Exploring a minibinder's interface with ACP phosphodiesterase

The target, an ACP phosphodiesterase from unclassified Bacteroidota, possibly one domain of it: MNYLSHFIIDFKPGEHYFNGALILPDIAKRWIKTFHHPNPSPFFTPNQQLLLQGCLSHYARDKQFHASSFFERYQHIANETLRSMPFSENVQRKWFIAHVLTELMIDRAFVKKFPHLVDSFYESLNLIDDIQLSGFLNHYGMTDTNDFFTFFNHFRSVKYIYYYADNNKFLYSLGRIMMRVGLNDFNDEDGQLMLNAITQIESNNLSDGEALLTELKEVFK

The starting binder, 66 residues long: MPENLDLTFDESHDFVRDATAEQAKAVYRRIRAKFGADSHQGKLFFEFVAILKGEAVANELRAELQ

Backbone model:
Amino acid sequence: MNYLSHFIIDFKPGEHYFNGALILPDIAKRWIKTFHHPNPSPFFTPNQQLLLQGCLSHYARDKQFHASSFFERYQHIANETLRSMPFSENVQRKWFIAHVLTELMIDRAFVKKFPHLVDSFYESLNLIDDIQLSGFLNHYGMTDTNDFFTFFNHFRSVKYIYYYADNNKFLYSLGRIMMRVGLNDFNDEDGQLMLNAITQIESNNLSDGEALLTELKEVFK
Amino acid sequence: MPENLDLTFDESHDFVRDATAEQAKAVYRRIRAKFGADSHQGKLFFEFVAILKGEAVANELRAELQ
Repeated sequence: MNYLSHFIIDFKPGEHYFNGALILPDIAKRWIKTFHHPNPSPFFTPNQQLLLQGCLSHYARDKQFHASSFFERYQHIANETLRSMPFSENVQRKWFIAHVLTELMIDRAFVKKFPHLVDSFYESLNLIDDIQLSGFLNHYGMTDTNDFFTFFNHFRSVKYIYYYADNNKFLYSLGRIMMRVGLNDFNDEDGQLMLNAITQIESNNLSDGEALLTELKEVFK
Repeated sequence: MPENLDLTFDESHDFVRDATAEQAKAVYRRIRAKFGADSHQGKLFFEFVAILKGEAVANELRAELQ
């Protein structure tokens, strides 16, 4: 799952540290491979214990999500749509692109339907005390947190998850993920074909964000 | 060799990136044996082998299912 899906599924009103930690494994992934070990410090504050609980919830939800018939169905729809498009040979690994696209498009549907939940997402991140978070990250192996907080402060201030509602910015985000894992970015023609595929998937399958949220919640029952 | 074969997206990417082709093939065969080639875990790890180690390596693994 991507950022907003993690938040929406496990969000607990008033539990800012738990809520912010739901996406912390993804935000901190350049510095910390896992929050499963070492064991928590006996000196963790209650808020640092909530940070750990949020991280562990993130891992558990991703495991359930990727094993689900829900994910298989939407990834299949995306894969079939991409295969129907006359992409150039520069677009390889369509099953893999469909995996990434499916996760991003679910969050896109939630950004469009539940903009106030996006506000709540960023509010939760902004209420996390940087000193407590730094101590937590130190325990899991991030000795120097300066580069992380440069990134995290930018993430919290720019609020780029709202950009998922914009077609060109959404395509840009997809291309950045593809390049990070060793695939080519889209040329202009393939980019337009991808936008056409996104529009087709969305219009036929993801137009009702409330129904989509109900389906996603059924995965975790 | 990873202890847990139920790898995330990033764990699969990072392992295959840093491994030799032989190490990546060995781990893929274990993932395939535990979860199946058609599982999410199997498909995802296979894709990273193809992207990061090349199509010749992926074709070897694909041929093993024939």

The site on the target includes an aromatic patch around H66, F71, W95, F96 and H99, a nonpolar stretch from V181 to L183, and the positively charged K29, K63 and R93. The binder meets it mainly with its first and third helices. All structures here are models, and the effects on binding are estimates that no experiment has checked.

Every swap is in the binder. Each mutant is built on and compared with the working design, the best one so far.

Q: What happens with D6E, F48Q and A50E together? Loop residue D6 forms a salt bridge with target K63. On helix 3, F48 rests against target F96 and V181, and A50 grazes target R93.

A: Predicted affinity falls sharply, and the model cannot place the binder with confidence. Putting polar glutamine against a greasy surface is a plausible cause, though the three swaps cannot be separated.

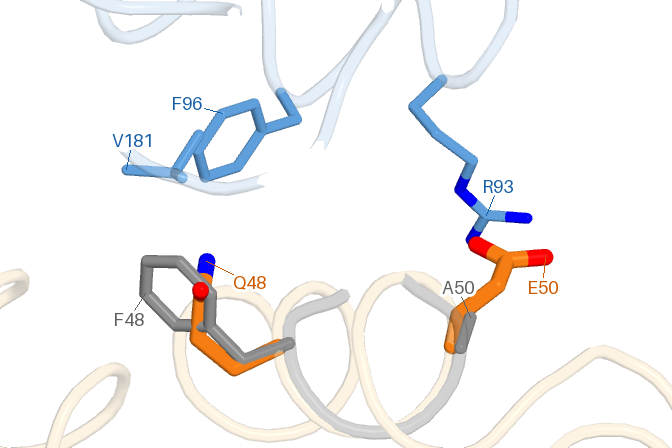
F48Q and A50E overlaid on the earlier pose near target R93, F96 and V181, with old side chains gray, new ones orange and target residues blue. Here and below, any dashes link polar atoms that lie close in one sampled model; some don't hold up in repeat predictions, and the text doesn't count them.

Q: How about H40Y, I51L and E55Q? On helix 3, H40 contacts target H66 and F71, while I51 sits among target R93, F96, G182 and L183. E55, on helix 4, pairs with target R93.

A: The combination is predicted to destabilize the complex, and its pose is uncertain. It removes a charge pair and reshapes two packing residues, any of which could be responsible.

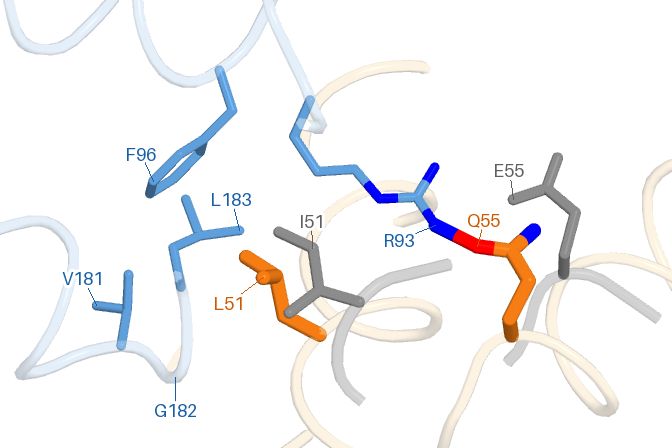
I51L and E55Q beside target R93, F96 and V181 to L183.

Q: What do the aromatics K43W, E47Y and E55Y do? On helix 3, K43 and E47 both lie against target W95, and E47 also touches target F96. E47 and E55 each form a salt bridge with target R93.

A: This mutant is expected to be a much weaker binder, with no reliable pose. The arginine loses both acidic partners, and the bulky rings may not fit.

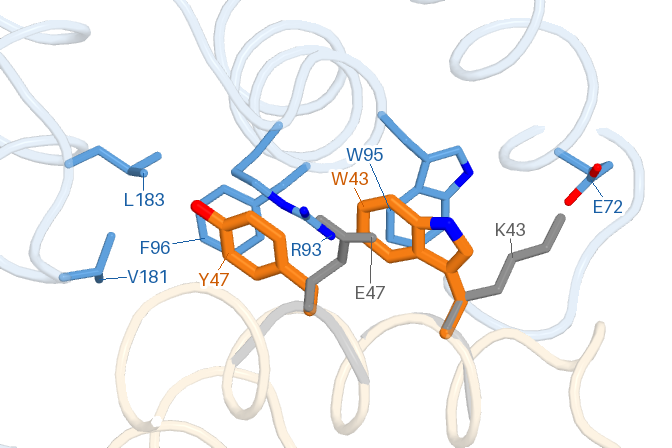
E47Y and K43W overlaid on the earlier pose near target R93, W95 and F96.

Q: What about H40F alone, replacing the histidine that contacts target H66 and F71?

A: It is computed to be strongly unfavorable, and no convincing pose emerges. Phenylalanine looks like a natural match for aromatic neighbors, and the contacts do not explain the result.

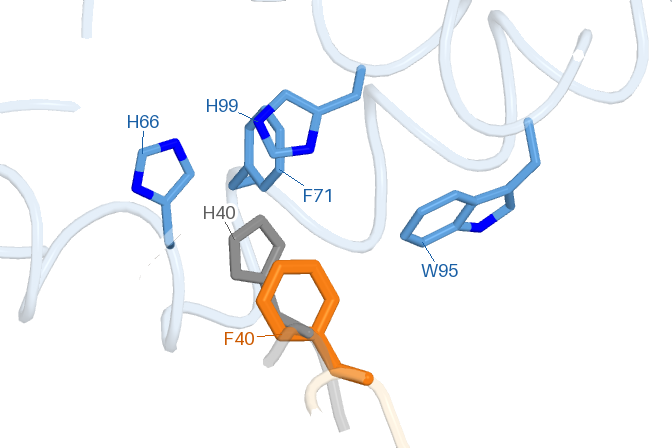
H40F near target H66, F71, W95 and H99.

Q: How do H40P, E47S and I51L fare? The old residues span helix 3, with H40 at target H66 and F71, E47 at target R93, W95 and F96, and I51 reaching target G182 and L183.

A: They are predicted to be highly deleterious, leaving the binder's placement in doubt. Serine can supply neither glutamate's charge nor its reach, and proline offers no aromatic ring, but no one swap can be blamed.

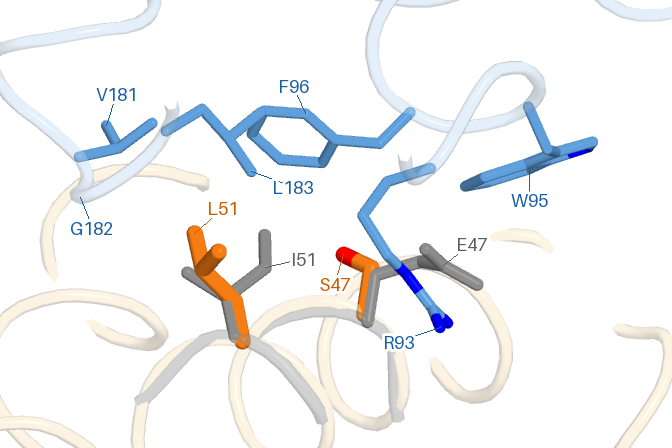
I51L and E47S overlaid on the earlier pose near target R93, W95, F96 and L183.

Q: What does H13F do on helix 1, where the histidine leans on target V181?

A: It is predicted to be neutral and is not kept. F13 makes the same contact, suggesting that either ring can cover the valine.

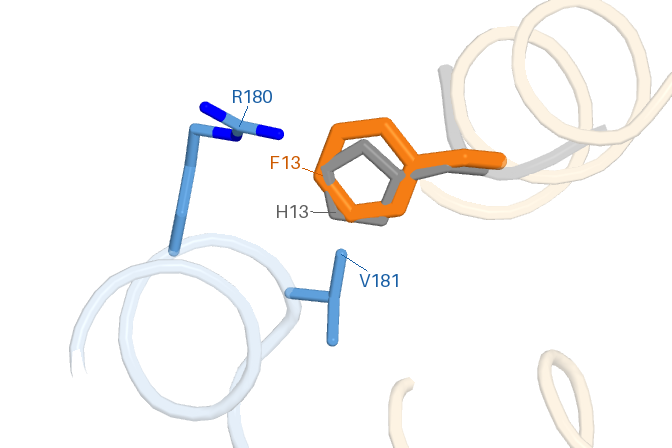
H13F beside target R180 and V181.

Q: And E47F by itself? The glutamate pairs with target R93 while lying across target W95 and F96.

A: Predicted affinity falls steeply, and the pose becomes unreliable. All three replacements tried here remove the negative charge, so the salt bridge probably matters more than added aromatic surface.

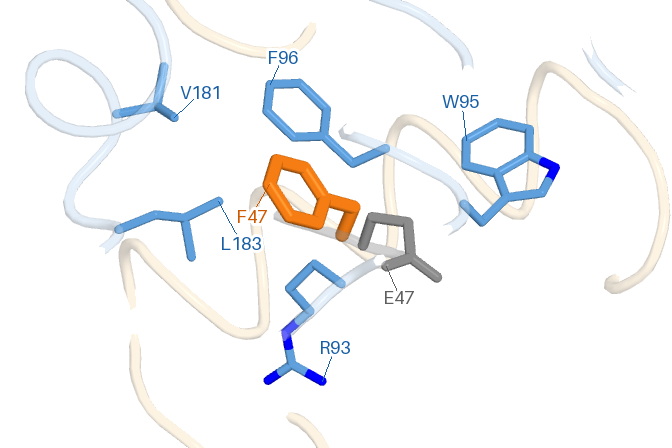
E47F near target R93, W95 and F96.

Q: What about L44M, at the helix 3 leucine that rests on target F96?

A: The mutant is expected to be a weaker binder, and its placement is unclear. Both residues are hydrophobic, but branched leucine may fill the space better than flexible methionine.

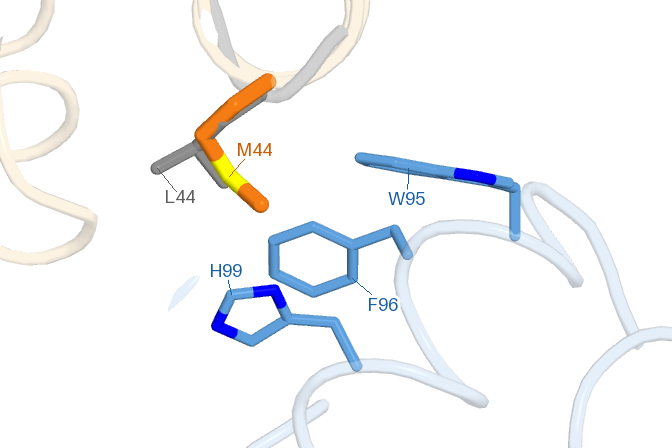
L44M near target W95, F96 and H99.

Q: What happens with L52K, at a helix 3 leucine that only brushes target V181?

A: It is predicted to stabilize the complex, and this mutant becomes the working design. K52 donates a hydrogen bond to the backbone of target V181. The long side chain and terminal amine likely turn a marginal contact into a specific one.

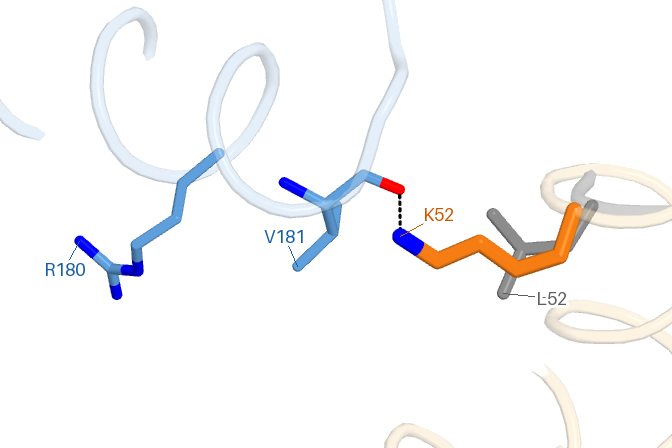
L52K beside target R180 and V181.

Q: What does D38E do, at a loop position with no steady target contact?

A: Predicted affinity is essentially unchanged, and the swap is set aside. E38 also stays clear of the target, which likely explains the result, although binder I51 loses touch with target R93.

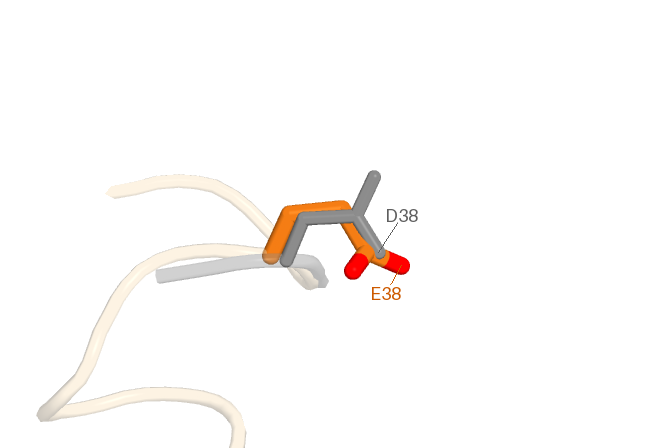
D38E, with no target residue near enough to draw.

Q: How about A50Y, at the alanine that just reaches target R93?

A: This is computed to be favorable, and Y50 joins K52 in the working design. The tyrosine lies against target R93, and binder D10 gains packing with target K29. Meanwhile R93 gives up its contact with binder I51 and its salt bridge with binder E55. Aromatic rings pair well with arginine, which may outweigh those losses.

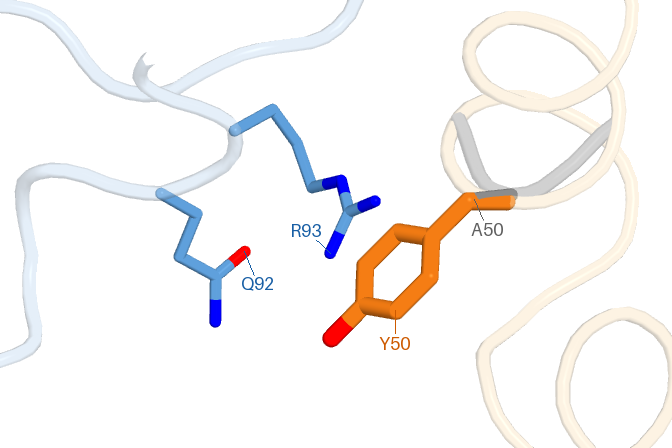
A50Y beside target Q92 and R93.

Q: What do F9W, S12M and H40F do together? On helix 1, F9 contacts target F96, H99 and V100, and S12 has no lasting target contact. H40 still sits against target H66 and F71.

A: Predicted affinity rises greatly, and all three swaps enter the working design. W9 nestles against target F96 and V181 and hydrogen bonds to target H99, something phenylalanine cannot do. F40 touches target H66, F71, W95 and H99, while M12 makes no steady contact. Binder T8 now meets target Y59 and binder I51 meets target V181, though binder L44 leaves target W95.

Fuller coverage of the aromatic patch may explain the gain, but no single swap can take the credit. H40F alone was computed to be strongly unfavorable in the starting design, so its effect appears to depend on the rest of the binder.

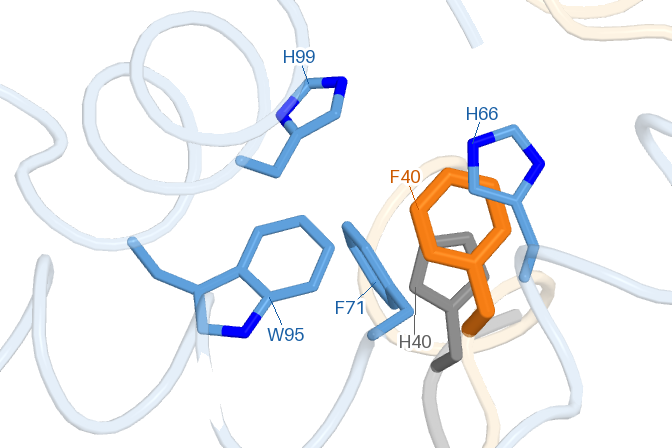
H40F among target H66, F71, W95 and H99.

Q: What about I51L alone? The isoleucine now fits against target F96, V181, G182 and L183.

A: It is predicted to destabilize the complex severely, and no trustworthy pose remains. The two residues differ only in where they branch, so this spot seems to select for shape. The swap may also have contributed in the two earlier mutants that carried it.

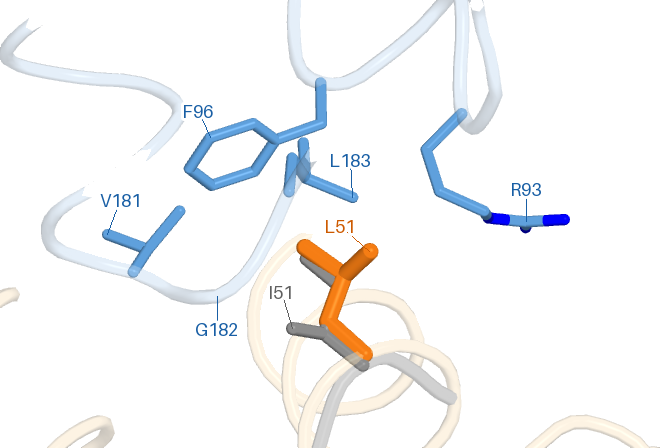
I51L overlaid on the earlier pose near target F96 and V181 to L183.

Q: How do E11V, F40Y and F46Y fare? E11, on helix 1, skims target K33 and T34. F40 contacts target H66, F71, W95 and H99, and F46, on helix 3, lightly touches target R93.

A: The trio is predicted to be strongly deleterious. V11 has no steady target contact, and Y46 remains peripheral. Y40 adds a hydrogen bond to target H66 but loses target W95. Binder W9 trades its hydrogen bond to target H99 for packing on H99 and V100, binder L44 gains target H99, and binder T8 leaves target Y59. These shifts do not single out a cause.

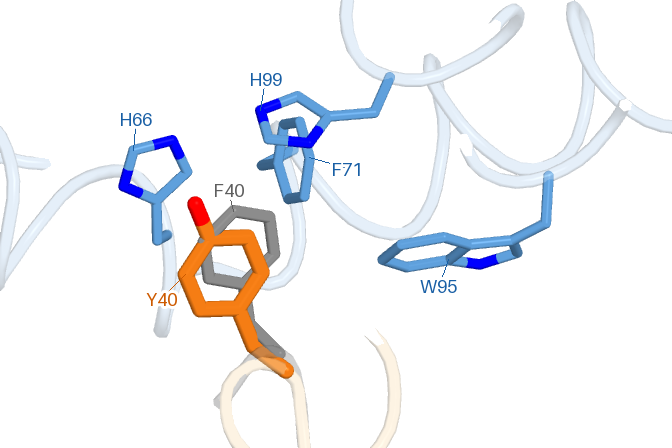
F40Y among target H66, F71, W95 and H99.

Q: What does the charge reversal K43E do, where the lysine lies along target W95?

A: It is computed to be unfavorable. E43 still touches the tryptophan, binder L44 and E47 gain packing with target W95 and R93 respectively, and binder I51 loses target V181. An electron-rich indole ring generally prefers a positive neighbor, which may account for the difference.

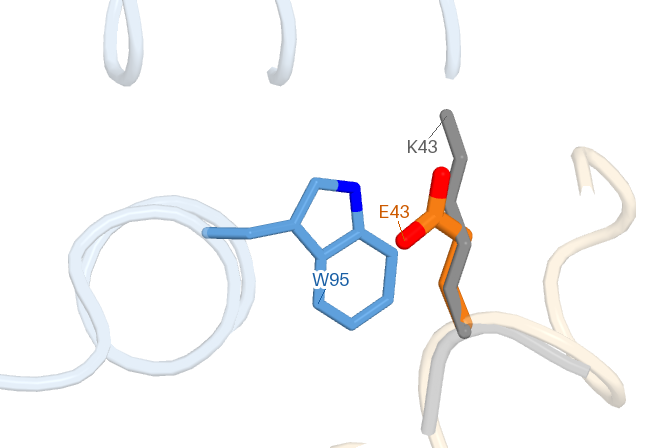
K43E beside target W95.

Q: What happens with E11V on its own, at the glutamate skimming target K33 and T34?

A: Predicted affinity falls a long way, so this swap could account for much of the loss in the triple mutant that contained it. V11 makes no steady target contact. Losing so faint a touch does not explain the size of the effect, though lost attraction to target K33 or valine's low helix propensity might contribute.

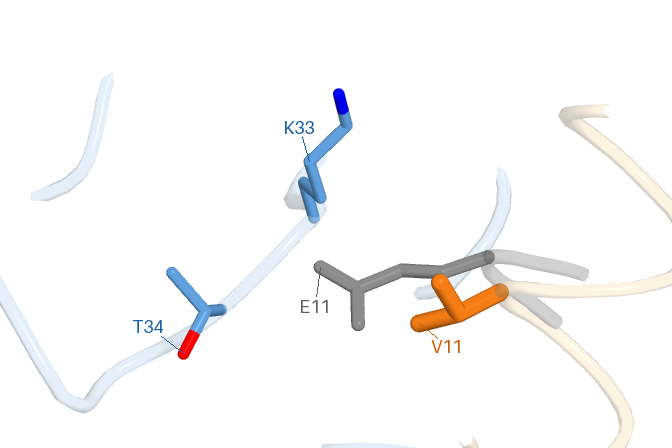
E11V near target K33 and T34.

The best design overall carries F9W, S12M, H40F, A50Y and L52K, and is expected to be a much stronger binder than the start, with a confidently modeled interface.

Its sequence: MPENLDLTWDEMHDFVRDATAEQAKAVYRRIRAKFGADSFQGKLFFEFVYIKKGEAVANELRAELQ

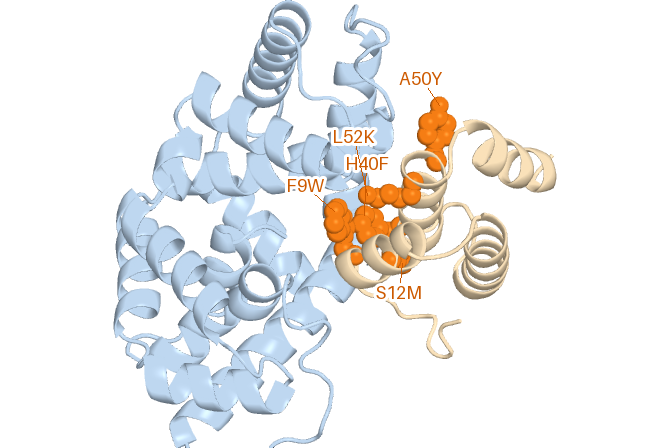
The final complex, with the target pale blue, the binder pale orange and the changed side chains as orange spheres.

For this target, the predictions favor close-fitting hydrophobic residues over F96 and V181 to L183, supplied by binder L44, F48 and especially I51. They favor binder W9 and F40 around target H99, with support only as part of a combination that includes M12. Target R93 is best met by an acid at binder position 47 and a ring at 50. Lysines suit binder position 43, against target W95, and position 52, reaching the backbone of target V181. Binder D6 and D10 retain salt bridges with target K63 and K29, although neither was tested alone.

The predictions argue against removing the charge of binder E47, making position 43 acidic, or replacing E11 with valine. They also disfavor the seemingly mild L44M and I51L, a sign that shape matters here as well as hydrophobicity.